The surface that the binder covered was made largely of loops, edged by helix and strand, and it mixed aromatic and aliphatic side chains with serines and acidic groups. It belonged to a cytoplasmic protein from Bacteroidota, possibly one domain of it. The binder was an antibody Fv.

Target sequence: MAYLEHAHKASSSHRAEMEDSTSCGCFYCLATFTPIEIVEWIDEPNGGETAICPKCGIDSVLSSKYPIADPIFLREMNAYWF

Starting design: VH: QVQLQESGPGLVKPSETLSLTCTVSGFKVRPGLVHWVRQAPGKGLEWLGVIKTNRKQEYNTPFTSRLTISVDTSKNQFSLKLSSVTAADTAVYYCARIARGDGWHWGQGTLVTVSS VL: EIVLTQSPDFQSVTPKEKVTITCRASQSDEINFHWYQQKPDQSPKLLIKHVSIFMSGIPSRFSGSGSGTDFTLTINSLEAEDAATYYCQQADNFRWTFGQGTKLEIK

A model of the two together, with the target as the first chain:
């Protein structure tokens, strides 16, 4: 629970983290992709930019700092937040 | 907590424009997807289109010439307009929203009857 | 364009029996596949998302499975309240497609 909440906080205002990562995962559509595939960003009111998933359009993207290659992790994030 | 409510006139004359509003409450401005779906009496679900987080639309192919979906984010209101209606457009119209931290939400639907 | 074909279109069922509804997709996308239940005069209710993830409050007698182009919704012991129309749905590139629906009635 605390880990899923920590991961959720990392899903916004994270452009530098995404661009430094080798892969990304979306916890809405469960797809993985590379940071280069991210073509759209949301400007956050309090600063920073948040990635929009290029596959589904939801702002639910995490970097490879989280276990996005583990299908259980992305499914747990989905179940908790969606 | 989060609620969607469709509203509109209920009755529309043939050849006129059907106009509906979907109001989202219980949530502050956060981008997401809003879909519109309709269901003719006794028939299945038919996807009409979506307005995306970047405010661009995708429309189901049969409706591209008649359908306009839009948003007024200051009011948390999403709108649907369908022009040149016929009796075949009689249906219950739903809006549905998917957003991070907000989940999946459908409105209760609103019946629109096209009749002279 | 993805087409979803459900089977059967209609089934009359005795309580406590096992019911299987299938959905075949014209193209493979096993992750963005969902099941809805719709009772008369109600909006559709999402039962199972992403093939097999239950929505909160869904009875354990429901299950979802499938891969590739073939997906199944199972009700292991039908209750009277399960009489409804069931729709499969696939999302692809922001677009939604629904199956034609399967109506379950109680004998």
């Amino acid at each position: 629970m605390a880990y899923l909440e920590h991961a959720h906080k990392a899903s916004s205002s994270h452009r530098a983290e995404m661009e430094d990562s080798t892969s990304c995962g979306c916890f809405y559509c469960l797809a993985t992709f590379t940071p280069i595939e991210i073509v759209e960003w949301i400007d956050e009111p309090n600063g920073g930019e948040t990635a929009i998933c290029p596959k589904c359009g939801i702002d639910s993207v995490l970097s490879s700092k989280y276990p996005i290659a583990d299908p259980i992790f992305l499914r747990e994030m989905n179940a908790y937040w969606f | 907590q989060v609620q969607l409510q469709e509203s509109g006139p209920g009755l529309v004359k043939p050849s006129e424009t059907l106009s509906l509003t979907c109001t989202v409450s219980g949530f502050k401005v956060r981008p997401g997807l809003v879909h519109w779906v309709r269901q003719a009496p006794g028939k299945g679900l038919e996807w009409l289109g979506v307005i995306k987080t970047n405010r661009k639309q995708e429309y189901n192919t049969p409706f591209t010439s008649r359908l306009t979906i839009s948003v007024d984010t200051s009011k948390n209101q999403f709108s649907l307009k369908l022009s040149s209606v016929t009796a075949a457009d009689t249906a219950v119209y739903y809006c549905a929203r998917i957003a991070r931290g907000d989940g999946w939400h459908w409105g209760q639907g609103t019946l629109v009857t096209v009749s002279s | 364009e993805i087409v979803l074909t459900q089977s059967p279109d209609f089934q009359s069922v005795t309580p406590k029996e096992k019911v299987t509804i299938t959905c075949r997709a014209s193209q493979s996308d096993e992750i963005n596949f969902h099941w809805y239940q719709q009772k008369p005069d109600q909006s559709p209710k999402l039962l199972i998302k992403h093939v097999s993830i239950f929505m909160s409050g869904i009875p354990s007698r429901f299950s979802g499975s499938g891969s590739g182009t073939d997906f199944t919704l199972t009700i292991n012991s039908l209750e009277a309240e399960d009489a409804a129309t069931y729709y499969c749905q696939q999302a692809d590139n922001f677009r939604w497609t629904f199956g034609q629906g399967t109506k379950l009635e109680i004998k």

Binder residues carry H: or L: for the heavy or light chain, target residues have no prefix, and numbering runs sequentially along each chain. Nothing was measured in a laboratory: every structure and outcome was a computed prediction.

The first candidate combined H:R30S and L:F94L. The arginine had formed salt bridges with E44 and D59, and the phenylalanine had rested on C56 and G57. The takeaway was that predicted binding held steady, so the start remained the running best. Serine made no lasting contact and leucine kept C56, while new salt bridges from H:K52 and H:K56 to E40 may have offset the losses.

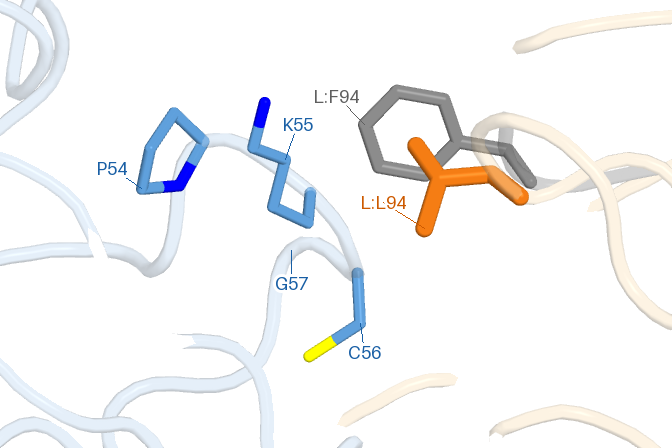
L:F94L beside C56 and G57, with the old side chain gray, the new one orange and target residues blue. Each close-up shows one of several predicted models, with close polar atoms joined by dashes; a bond that most other predictions lack is treated as absent in the text.

Next came H:R100K with L:I31G. The arginine had lain against H8, S60 and F82, hydrogen-bonded to S11 and paired with D59; the isoleucine had touched target L30. The consequence was a large gain in predicted binding, and both swaps were carried forward. Lysine kept those partners and added F27 and a hydrogen bond to S12, while glycine made no stable contact. The smaller cation probably fitted this pocket better.

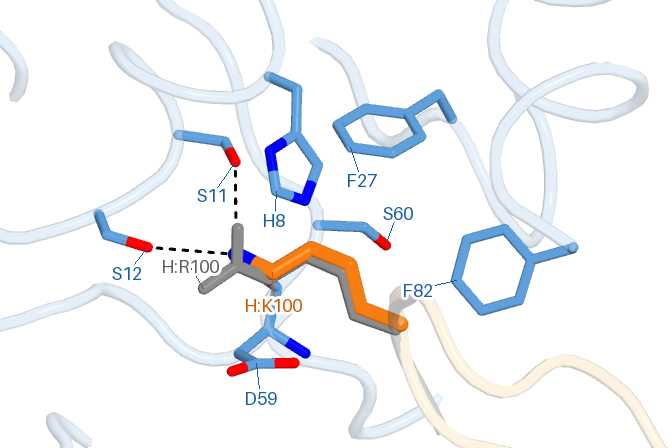
H:R100K among H8, S11, S12, F27 and D59.

H:P31G and L:H50Y replaced a proline with no steady partner and a histidine that touched target L30 and hydrogen-bonded with Y28, R75 and N78. Given these swaps, modelled binding dropped sharply. Tyrosine kept the Y28 backbone bond and met C29 but lost the rest. Its bulk, or a loop loosened by glycine, could have been responsible.

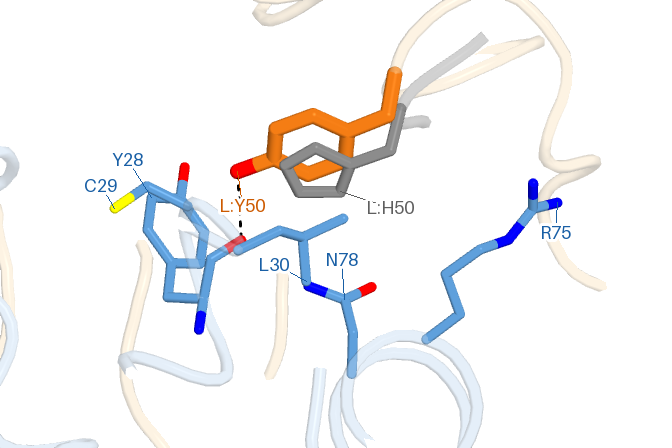
L:H50Y near Y28, C29, R75 and N78.

H:T53G and H:G101E changed a threonine that grazed I52 and G57 and a glycine whose backbone bonded to that of W81. Once assessed, the candidate was predicted to outperform the running best, and replaced it. The new residues only brushed the target, but H:K52 paired with E40 and H:K100 gained backbone hydrogen bonds with H8 and S11, suggesting an indirect benefit.

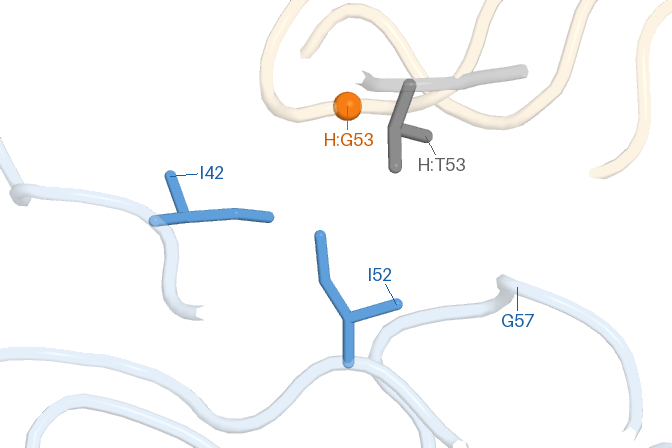
H:T53G near I42, I52 and G57.

H:K100R alone exchanged the lysine held among H8, S11, S12, F27, D59, S60 and F82. The binder with this swap was predicted to fall far below the running best. Arginine stayed in the pocket but lost F27, S60, F82 and the D59 salt bridge, so positive charge alone seemed insufficient.

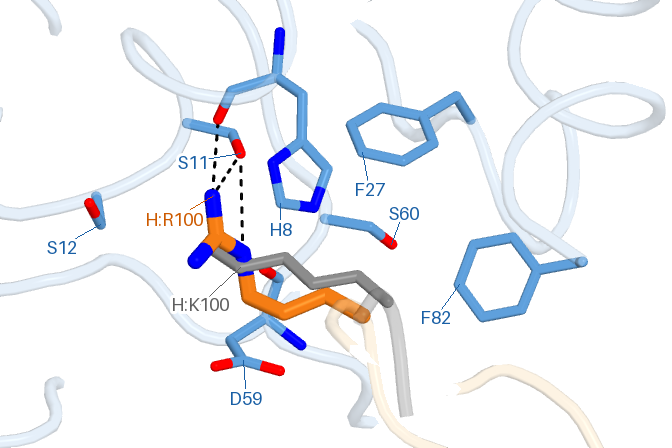
H:K100R with F27, D59, S60 and F82.

H:K100N altered the same pocket lysine, and L:H50L the histidine contacting target Y28, C29, L30 and N78. The computed verdict was that binding deteriorated severely. The binder shifted, asparagine lay against Y28, and leucine found no steady partner. A short, neutral amide presumably could not replace the charge pairing with D59.

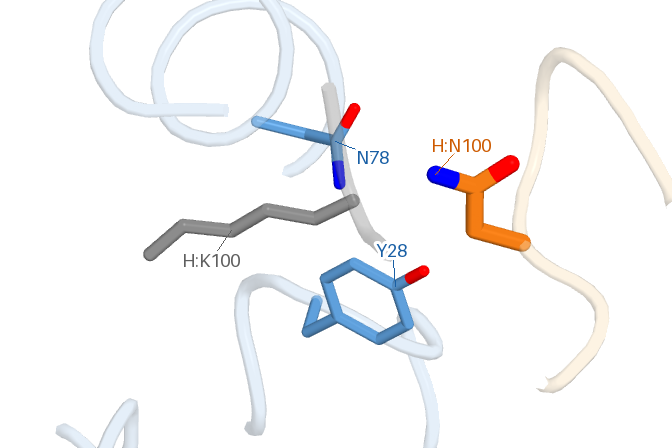
H:K100N near Y28 and N78, with the old binder overlaid on the new pose.

H:G53R and H:I98T replaced a glycine skimming I42 and an isoleucine nestled against Y28, I58 and F82. Their predicted consequence was much worse binding. Arginine reached E40, I52 and G57, but H:K52 lost its E40 bridge, and threonine retained only Y28. Thinner hydrophobic packing, or crowding by arginine, may have outweighed the new contacts.

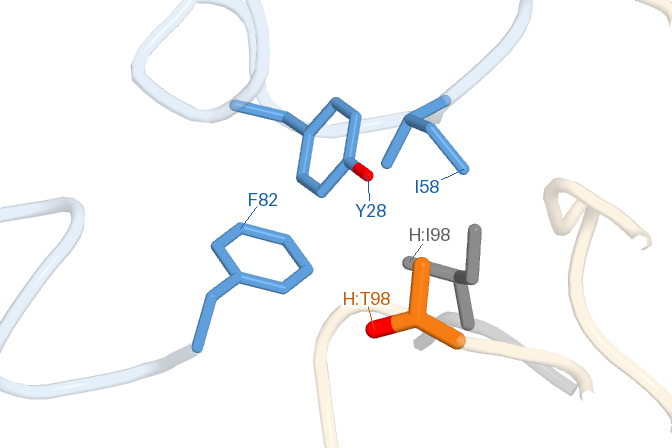
H:I98T beside Y28, I58 and F82.

Another candidate joined H:K56N, at a lysine just reaching E40, with H:K100R in the D59 pocket. With this pair, expected binding fell steeply. Asparagine hydrogen-bonded to E40, and arginine kept the D59 salt bridge yet lost F27, S60 and F82, which again pointed to shape.

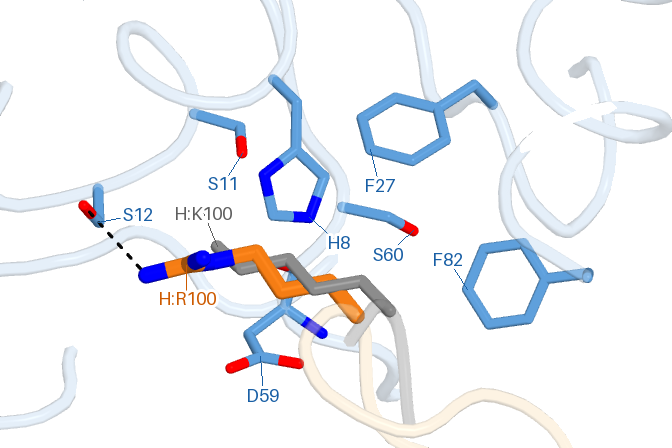
H:K100R among H8, S12, F27 and D59.

H:K100L put a hydrocarbon in place of the lysine bonded to S11, S12 and D59. On assessment, the modelled binder greatly underperformed the running best. The pose moved, leaving leucine against target L30, R75 and N78, probably because it offered the pocket's polar groups nothing.

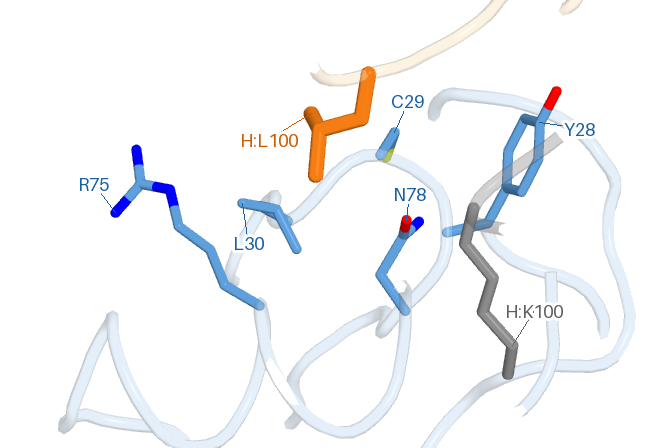
H:K100L near target L30, R75 and N78, with the old binder overlaid on the new pose.

H:R30K exchanged the arginine bridging E44 and D59 for another cation. The binder with this swap was predicted to match the running best, which stayed in place. Lysine merely grazed E44, so those salt bridges apparently contributed little in this setting.

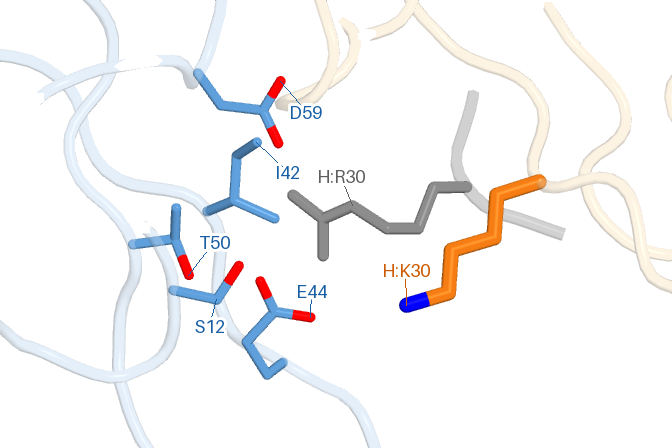
H:R30K near I42, E44 and D59.

H:K100Y and L:H50L replaced the lysine paired with D59 and the histidine bonded to Y28 and N78. The upshot was that predicted binding deteriorated greatly. The binder adopted a different pose, with tyrosine on target L30 and the new leucine unengaged. The pocket likely could not use a bulky, uncharged ring, though the swaps were not separated.

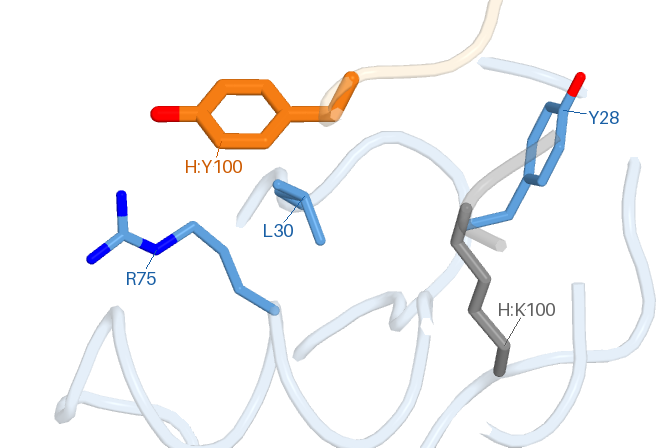
H:K100Y near target Y28, L30 and R75, with the old binder overlaid on the new pose.

H:N54S shortened an asparagine that hydrogen-bonded to E40 and leaned on I52. For this swap, the computed consequence was worse binding. Serine preserved the hydrogen bond and H:K56 gained a bridge to E40, but the I52 contact vanished, a plausible source of the loss.

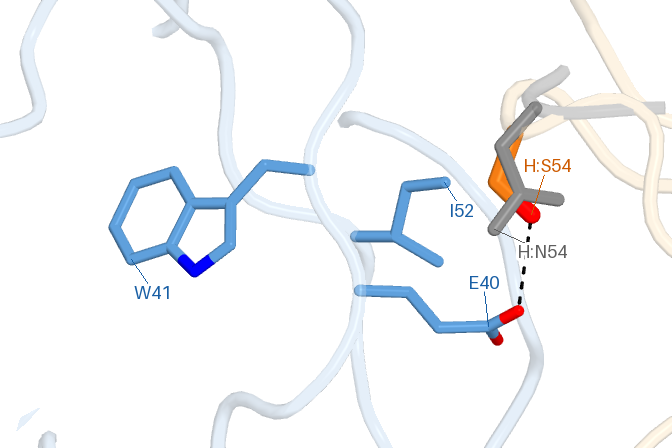
H:N54S beside E40, W41 and I52.

H:R30S and H:K100R together changed the arginine paired with E44 and D59 and the lysine filling the pocket. Given both, predicted binding dropped a long way. Serine sat idle, and arginine held H8 and D59 without the serine hydrogen bonds or aromatic packing. The pocket swap, very costly alone, probably explained much of this.

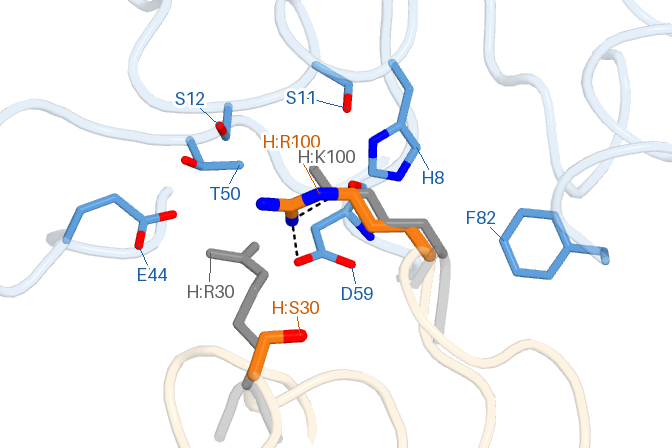
H:K100R and H:R30S with H8, S11, E44 and D59.

H:L33A and H:A99P replaced a leucine lying on G57 and I58 and an alanine brushing W81 and F82. When assessed, this candidate trailed the running best by a wide predicted margin. The new alanine lost contact, proline only skimmed F82, and neighbouring H:K100 left F27. Lost packing or a constrained loop could each have contributed.

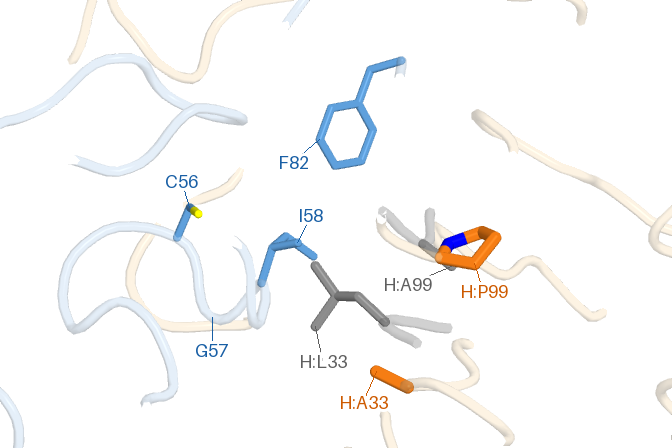
H:L33A and H:A99P near G57, I58 and F82.

L:A91E placed an acid where alanine had made no steady contact. The binder with this swap was predicted to outbind the running best, and the swap was kept. Glutamate hydrogen-bonded to Y28, its length apparently bringing an acceptor within reach of a residue already surrounded by hydrophobic partners.

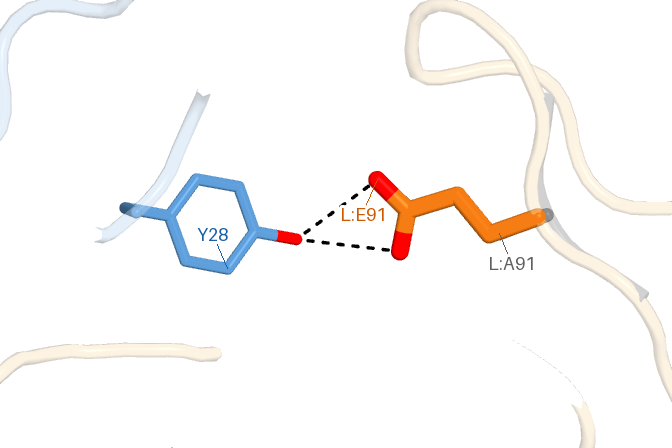
L:A91E beside Y28, with the old binder overlaid on the new pose.

H:R30L and H:I98L changed the arginine, which now touched I42 as well as E44 and D59, and the isoleucine against Y28 and F82. The takeaway here was that modelled binding deteriorated. H:L30 had no lasting partner and H:L98 kept only Y28, so either lost charge or altered branching might have mattered.

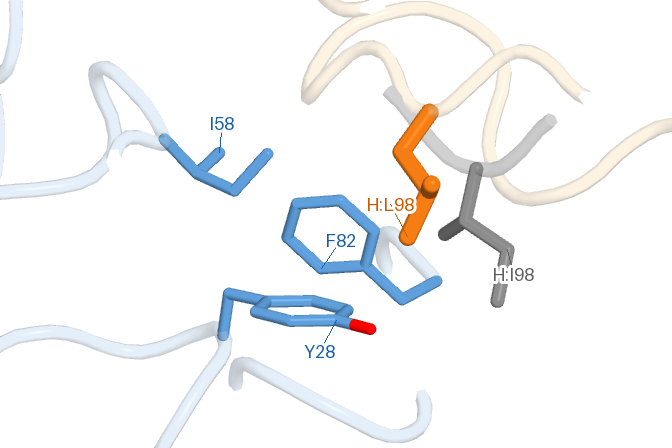
H:I98L beside Y28, I58 and F82.

H:R30M alone replaced that arginine at I42, E44 and D59 with a long, neutral side chain. Its predicted consequence was weaker binding. Methionine made no stable contact. Since serine had been tolerated in the first candidate, the arginine's value seemed to depend on the surrounding design.

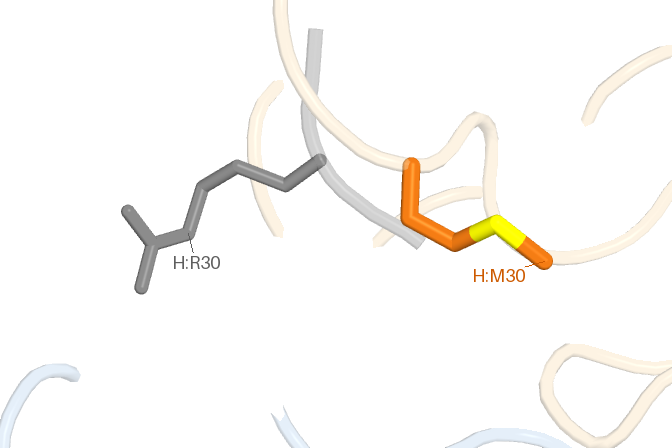
H:R30M, with the old binder overlaid on the new pose and no target residue close enough to draw.

The best design overall carried H:T53G, H:R100K, H:G101E, L:I31G and L:A91E. It was predicted to bind far better than the start, with a confidently modelled interface.

Final design: VH: QVQLQESGPGLVKPSETLSLTCTVSGFKVRPGLVHWVRQAPGKGLEWLGVIKGNRKQEYNTPFTSRLTISVDTSKNQFSLKLSSVTAADTAVYYCARIAKEDGWHWGQGTLVTVSS VL: EIVLTQSPDFQSVTPKEKVTITCRASQSDEGNFHWYQQKPDQSPKLLIKHVSIFMSGIPSRFSGSGSGTDFTLTINSLEAEDAATYYCQQEDNFRWTFGQGTKLEIK

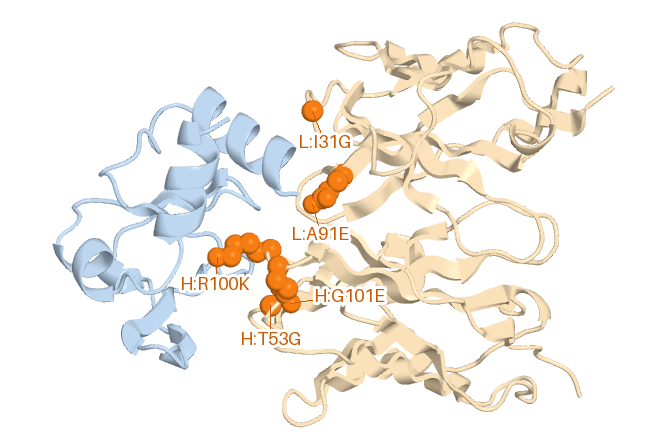
The final complex, with the target pale blue, the binder pale orange and side chains differing from the start as orange spheres.

Above all, the predictions favored lysine at H:100, pairing with D59, hydrogen-bonding to S11 and fitting against H8, F27, S60 and F82. Around Y28, I58 and F82 they favored hydrophobic packing from H:L33 and H:I98, although these were changed only in paired swaps, plus a hydrogen bond to Y28 from L:E91. Asparagine was preferred to serine at H:54, and arginine to methionine at H:30 in the final setting. Glycine at H:53 and L:31, glutamate at H:101 and histidine at L:50 belonged to the better candidates, but none was tested alone. The changes to avoid, by these predictions, were arginine or a neutral residue in the lysine pocket and, less certainly, smaller or differently branched side chains against the hydrophobic patch.